Mutations in a minibinder against a Phycisphaerae anti-sigma factor antagonist

The starting design was a 64-residue minibinder of three helices, set against a mostly helical face of its target, an anti-sigma factor antagonist from Phycisphaerae. All structures and outcomes described here were predicted by a model, and none was measured in an experiment.

Target sequence: MNDRTPLKVTTSDHDGARVLHPQGEIGYQEAPEFRTFVRAAFDAKPRAVVVDLGGVAYMGTPGVATLVEGLQISKRVGIPLVVAAMNDRVRAIFEIARLHTVFKIAASVDEAVKP

Starting binder sequence: SEEERYLERLLRILRLIEEFEEESARLPREEREEFREEFLRYAEEFGREFGEEVSRKLFRAFVQ

Backbone model:
């Protein structure tokens, strides 16, 4: 019964795009599992990888680093990475780090999965 | 490329902040403030390489 929400990650497929649905907080303790899901998504060689941030209330530095590492993988293997549905708190971090200029960002998963 | 170098520098800053958080959590509470101030001085050196405003804002966002 801690203050933190445990991380739960589910996946789905939409027309060849692989969608990750992390739910909870992505801090130091949660990031290794999140990283495993991100790497596995690219290993499946989908048309695109989408990270649905709609269920993510907080993202610490290891979570942000994992997304940046995902972007590096995306560019190396030629599979687009889209982040979707960020709340204002997570979006503010992206803007501070200028990630909004390098990531593909969608307001919703529905938009992110369009070819 | 310029983008690739930026992302690599950003990852170094994020990992540095992560290392700070890990080390701080292992310290007795009374030692954490001094450690935080020492880390802030170290982080200012990275400000020249990455942009002082960006580095300070990132540190402030994550180190509370």
């Amino acid at each position: 019964m801690n203050d933190r929400t445990p991380l739960k990650v589910t996946t789905s497929d939409h027309d060849g795009a692989r969608v990750l649905h992390p739910q909870g907080e992505i801090g130091y303790q949660e990031a290794p599992e999140f990283r495993t899901f991100v790497r596995a998504a690219f290993d499946a060689k989908p048309r695109a990888v989408v990270v649905d941030l709609g269920g993510v209330a907080y993202m610490g530095t290891p979570g942000v680093a994992t997304l940046v590492e995902g972007l590096q993988i995306s560019k190396r293997v030629g599979i687009p990475l889209v982040v979707a549905a960020m709340n204002d708190r997570v979006r503010a971090i992206f803007e501070i780090a200028r990630l909004h200029t390098v990531f593909k960002i969608a307001a919703s998963v529905d938009e992110a999965v369009k070819p | 490329s310029e983008e690739e170098r930026y992302l690599e520098r950003l990852l170094r800053i994020l990992r540095l902040i992560e290392e700070f958080e890990e080390e701080s959590a292992r310290l007795p509470r009374e030692e954490r403030e001094e450690f935080r101030e020492e880390f802030l001085r170290y982080a200012e050196e990275f400000g020249r390489e990455f942009g002082e405003e960006v580095s300070r804002k990132l540190f402030r966002a994550f180190v509370q």

Helix 1 supplied most of the interface. Its L7, L10, L11 and L14 covered a hydrophobic target surface that included V64, A65, V68, L71, A97 and L99, while its I17 and E18 rested against target T61 and Y28, respectively. Binder E3 and R15 formed salt bridges with target K75 and E69, and binder Y6 hydrogen-bonded to the backbone of target A97. From helix 3, K57 and L58 met target I96, and F62 lay against target G60, T61 and I93.

Each design was made from the best one so far, called the reference, and compared with it. Mutations always refer to the binder.

1. R15H+V54K reduced predicted binding. In helix 1, R15 had paired with target E69, whereas the shorter, mostly neutral histidine made no lasting contact. In helix 3, V54 had only grazed target I96 and R98, and lysine placed a positive charge near that arginine. Lost attraction and new repulsion were both plausible causes, but their shares could not be separated.

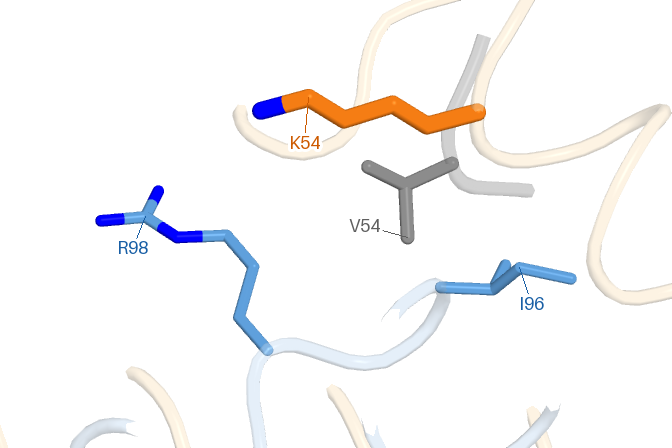
V54K beside target I96 and R98, with the old side chain in gray, the new one in orange and target residues in blue. These views use one predicted model apiece and draw its polar contacts as dashes; only those that persist from model to model count as bonds in the text.

2. E18S left predicted binding essentially unchanged. The glutamate in helix 1 had leaned on target Y28, and the smaller serine met target P62 instead. One contact apparently made up for the other, and the starting design remained the reference.

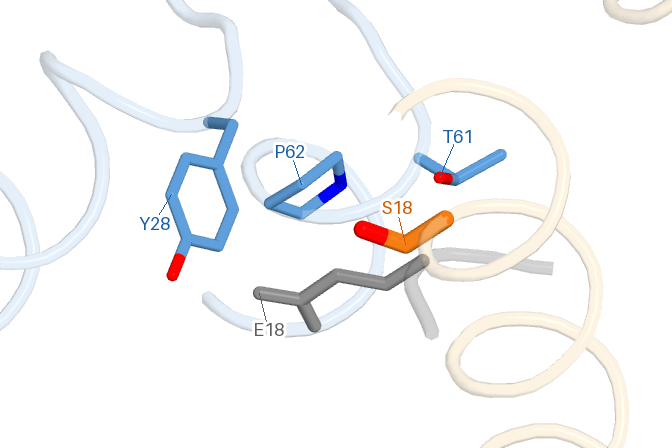
E18S with target Y28, T61 and P62.

3. F62Y came out ahead in the prediction. The ring in helix 3 kept its contacts with target G60, T61 and I93, and now also reached target Y58 and hydrogen-bonded to the backbone of target M59. Loops often leave backbone groups free to pair, so the added hydroxyl probably gained a polar partner without disturbing the ring. This design became the reference.

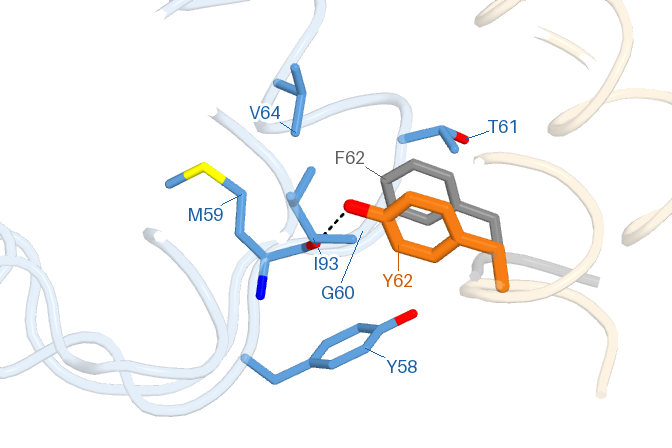
F62Y among target Y58, M59, G60, T61, V64 and I93.

4. Y6S+L14V brought a large predicted loss. In the reference, Y6 bonded to the backbone of target A97, and L14 sat against target T61, V64 and A65. The mutant could not be placed reliably on the target, so its contacts were unknown. Shortening both helix 1 side chains probably removed a polar anchor and some hydrophobic filling, though either change might have dominated.

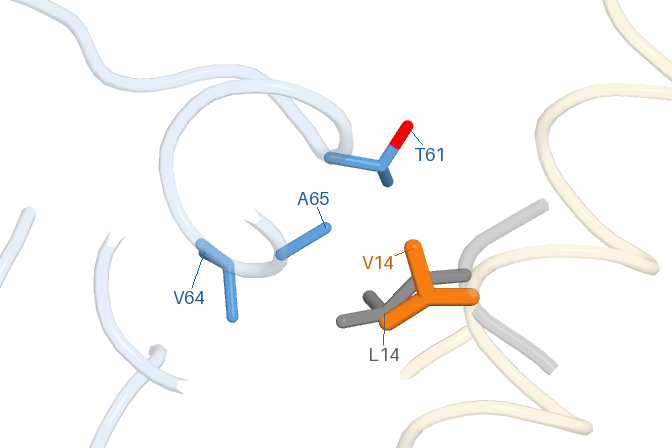
L14V with target T61, V64 and A65.

5. K57R made no appreciable difference to predicted binding. Lysine and arginine both lay against target I96 from helix 3. Each carries a positive charge at the end of a long aliphatic stem, which likely let them serve alike. The mutation was not kept from this design.

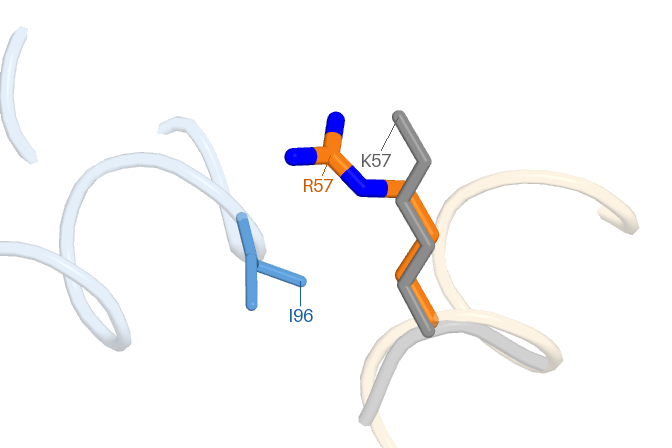
K57R next to target I96.

6. E3K+E18K was predicted to impair binding. Reversing the charge at position 3 removed the salt bridge to target K75 and left only a glancing contact with target V102. Further along helix 1, residue 18 shifted from target P62, its partner in this reference, to target Y28, where it made a backbone hydrogen bond. Binder E21 also bonded to that tyrosine. These additions apparently did not offset the lost charge pair.

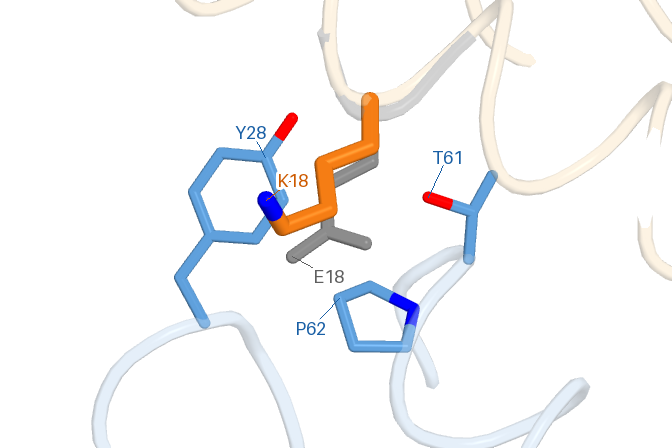
E18K with target Y28, T61 and P62.

7. With Y62D, predicted binding was sharply reduced. Tyrosine had spanned target Y58, G60, T61 and I93 while bonding to the backbone of target M59, but the aspartate variant yielded no trustworthy arrangement of the complex. A short, charged side chain was presumably unable to replace the ring and costly to shield from water.

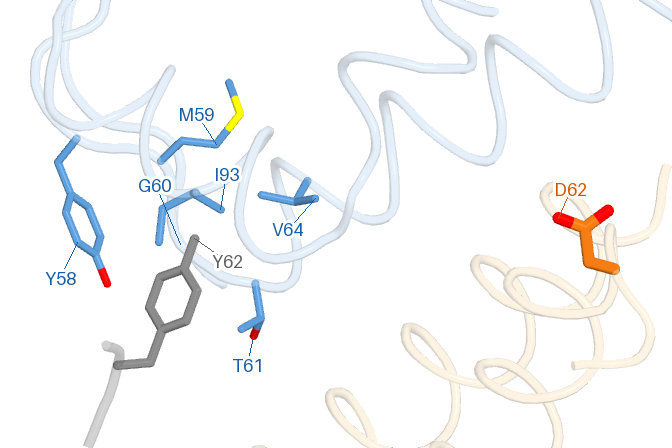
Y62D, overlaid on the earlier design's pose, with target Y58, M59, G60, T61, V64 and I93.

8. E22R+F50L produced a predicted gain. E22 in helix 1 had made no stable contact, whereas arginine reached target Y28, and its flat, cationic end is well suited to an aromatic ring. The salt bridge from binder R15 to target E69 also reappeared. Position 50 in helix 2 stayed off the target before and after. R22 offered the more visible explanation, although an internal effect of L50 remained possible. Both were carried forward.

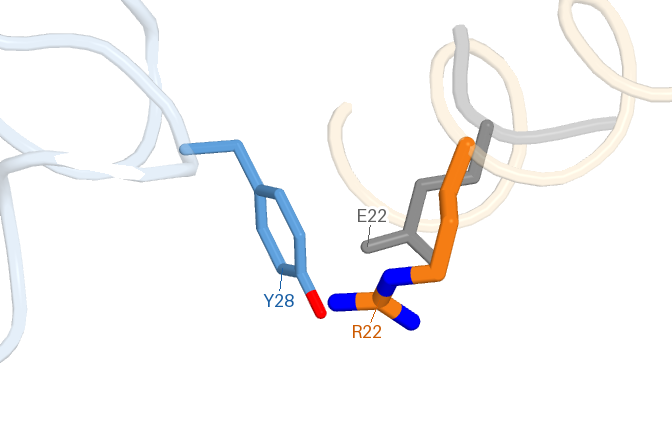
E22R beside target Y28.

9. Y6W+E18W came out far behind in the prediction. W6 still lay against target R98 but lacked the tyrosine's hydrogen bond to the backbone of target A97. W18 kept the contact with target P62 and added target Y28, and binder L58 gained a contact with target A97. The missing bond, or the difficulty of fitting bulky rings along helix 1, may have outweighed the extra packing.

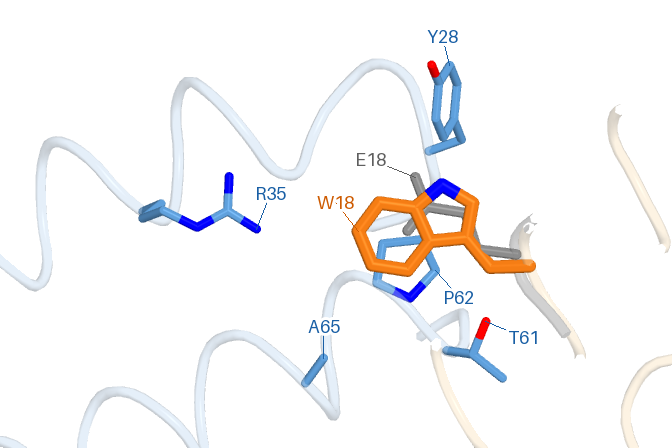
E18W among target Y28, R35, T61, P62 and A65.

10. Predicted binding was reduced by L11Y+E18W. L11 had contacted target A65, V68 and E69. Tyrosine lost the last of these, and the salt bridge from binder R15 to that glutamate disappeared as well. Meanwhile W18 spread from target P62 onto Y28 and A31, and binder L7 reached target L71. The disturbance around target E69 was a plausible cause, but tryptophan, never tried alone, could also have contributed.

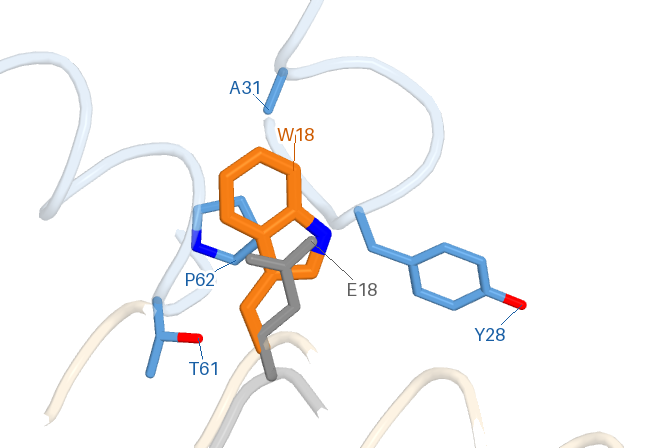
E18W with target Y28, A31, T61 and P62.

11. E18S+K57R was predicted to improve binding. Serine retained the glutamate's contact with target P62 and added side-chain and backbone hydrogen bonds to target T61, while R57 stayed against target I96 as lysine had. Each mutation had been neutral alone in an earlier reference, so the gain seemed to depend on their pairing or on the changes adopted since. The bonds to target T61, absent in design 2, suggested a closer fit for the small hydroxyl side chain here. Both mutations entered the reference.

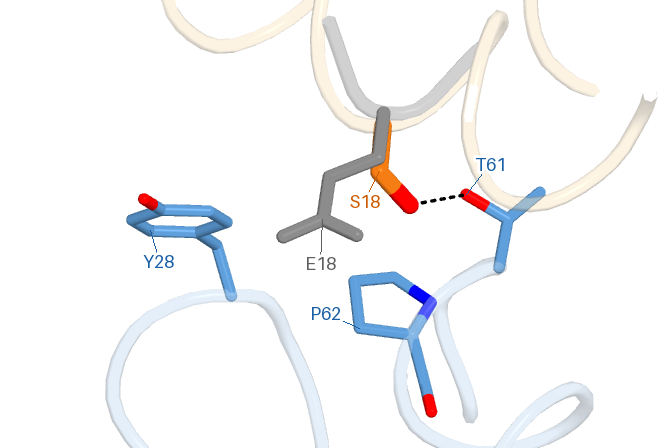
E18S beside target Y28, T61 and P62.

12. S55V led to a predicted loss. Neither residue at this helix 3 position held a contact with the target, and binder Y62 even regained its contact with target Y58. The contacts did not explain the result.

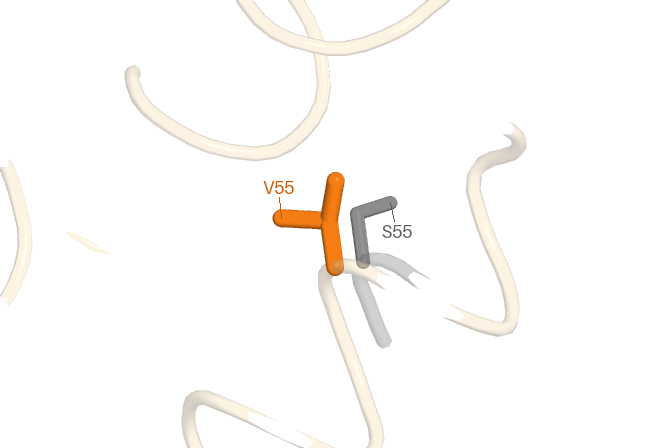
S55V, with no target residue near enough to be drawn.

13. E2R+E23I came out about level with the reference in the prediction and was not adopted. Both helix 1 positions lacked a lasting target contact before and after. Binder R22 lost a hydrogen bond that it had made to target Y28 in the reference, which suggested that this bond mattered little by itself.

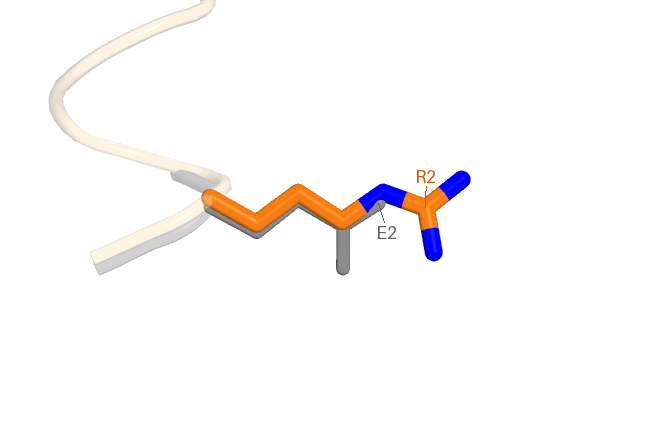
E2R, with no target residue within drawing range.

14. R48P was predicted to impair binding severely. Position 48 in helix 2 did not engage the target with either side chain. Elsewhere, binder V54 lost contact with target R98, and binder Y62 picked up target Y58. Proline lacks the backbone amide hydrogen that a helix needs, so it probably disrupted the scaffold supporting the two binding helices.

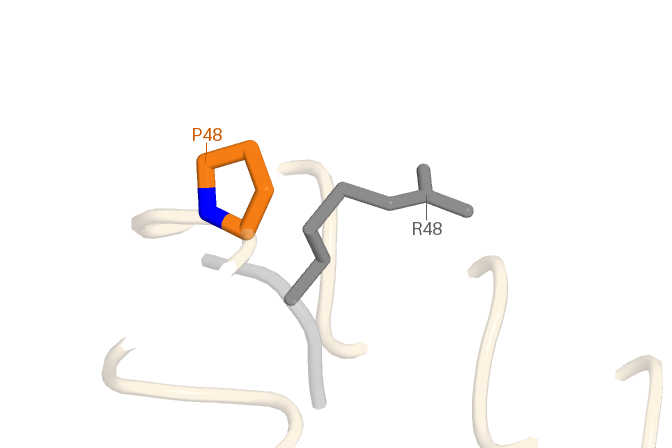
R48P, with no target residue close enough to show.

15. For E23I+R36I, the predicted loss was large. Neither site, in helices 1 and 2 respectively, contacted the target steadily before or after. The hydrogen bond from binder R22 to target Y28 vanished, but both that loss and E23I had been tolerated in design 13. This comparison pointed to R36I, alone or in combination, perhaps through an effect on the binder's fold that the interface contacts did not reveal.

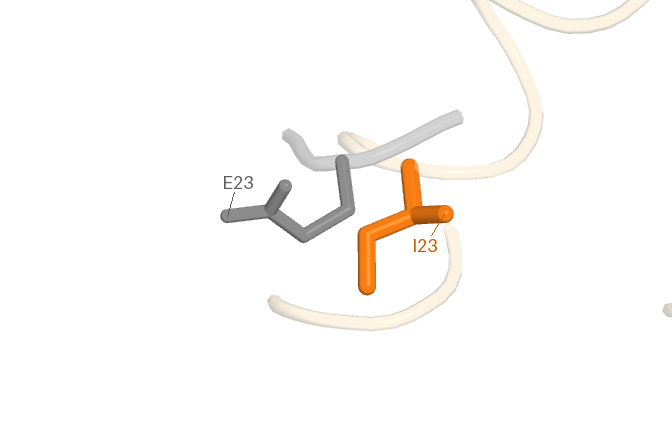
E23I, with no target residue near enough to appear.

16. Y62F greatly reduced predicted binding. Phenylalanine preserved the contacts with target G60, T61 and I93 but could not bond to the backbone of target M59, and a backbone hydrogen bond between binder L14 and target T61 was also lost. Because this reversal of design 3 removed only a hydroxyl, it supported the view that this group helped to seat the binder.

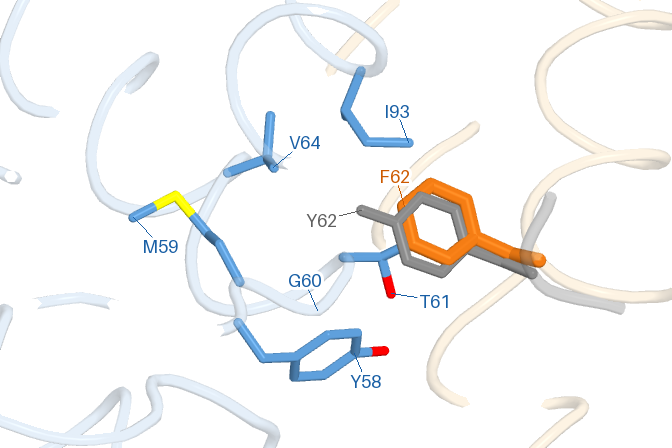
Y62F among target Y58, M59, G60, T61, V64 and I93.

17. E8R+I17L fell behind in the prediction. In helix 1, residue 8 only brushed target Q72 with either charge, and leucine met target T61 as isoleucine had. These unchanged contacts gave no clear reason for the loss.

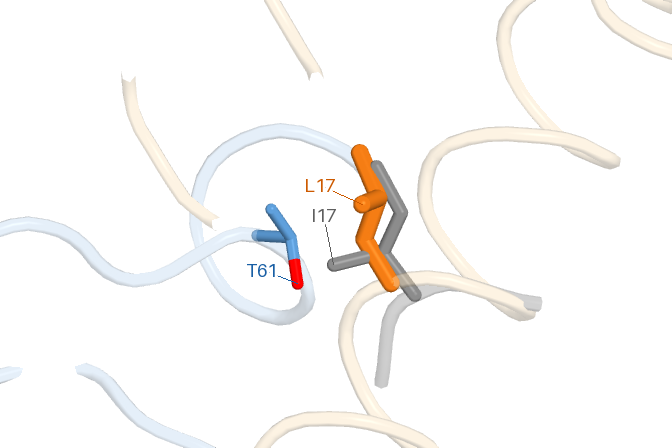
I17L next to target T61.

18. I17L alone reduced predicted binding, so E8R was not needed for a loss like the previous one. Contact with target T61 again persisted. Leucine matches isoleucine in size but branches further from the backbone, which suggested that side-chain shape mattered at this position.

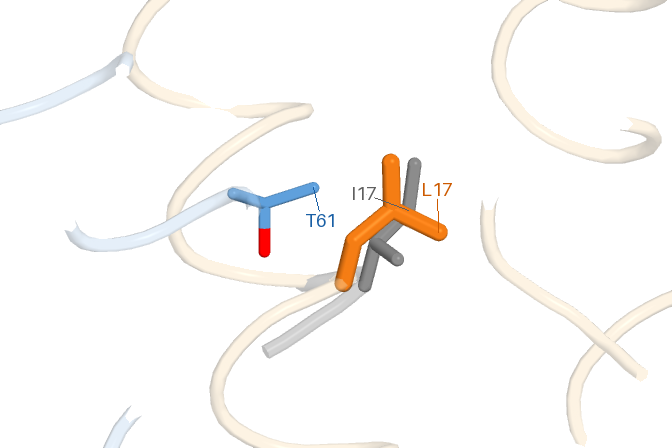
I17L with target T61.

19. I17Y+R57W gave a large predicted loss. Tyrosine scarcely reached target T61, where isoleucine had rested. W57 extended beyond the arginine's partner, target I96, onto T61, I93 and A97. At the same time, binder L10 lost contact with target A97, and binder L14 and R22 lost their hydrogen bonds to target T61 and Y28. The larger rings may have displaced helix 1, although neither could be blamed alone.

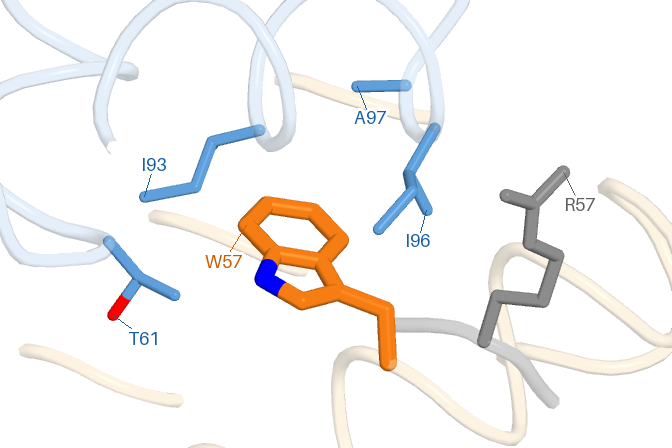
R57W among target T61, I93, I96 and A97.

Design 11 was the best overall, carrying E18S+E22R+F50L+K57R+F62Y relative to the start. It came out far ahead of the starting design in the prediction, and its interface was modelled with confidence.

Final binder sequence: SEEERYLERLLRILRLISEFERESARLPREEREEFREEFLRYAEEFGRELGEEVSRRLFRAYVQ

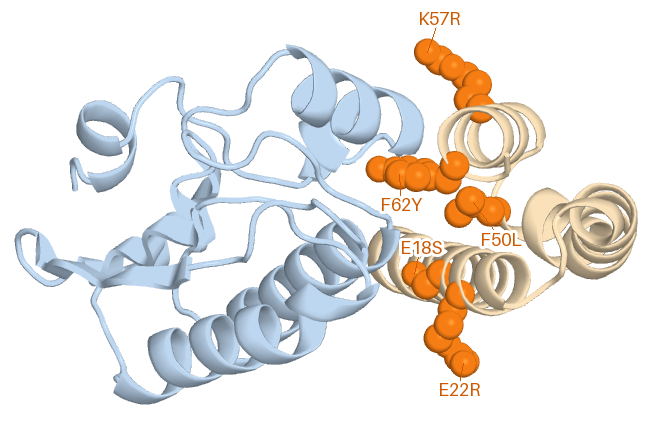
The whole final complex, with the target in pale blue, the binder in pale orange and side chains that differ from the start as orange spheres.

Against this target, the predictions favored a row of leucines at binder positions 7, 10, 11 and 14, covering the hydrophobic surface around target V64, A65, V68 and L99. Polar anchors bordered that row: binder E3 opposite target K75, binder R15 opposite target E69, and binder Y6 at the backbone of target A97. Where these positions were mutated, it was always alongside another change, so their individual weights remained uncertain.

The clearest preference was for tyrosine at binder position 62, with its ring against target G60, T61 and I93 and its hydroxyl available to the backbone of target M59. Near target T61, the predictions also favored isoleucine over leucine at binder position 17 and, in the final combination, a small hydrogen-bonding serine at 18. Binder R22 extended the interface to target Y28, and either lysine or arginine at binder position 57 suited target I96.

The predictions disfavored designs that broke the charge pairs, shrank the anchoring side chains or introduced bulky rings along the interface, even when those rings added contacts. Positions away from the target mattered too, with predicted losses for proline in helix 2, valine at 55 and the pair containing isoleucine at 36.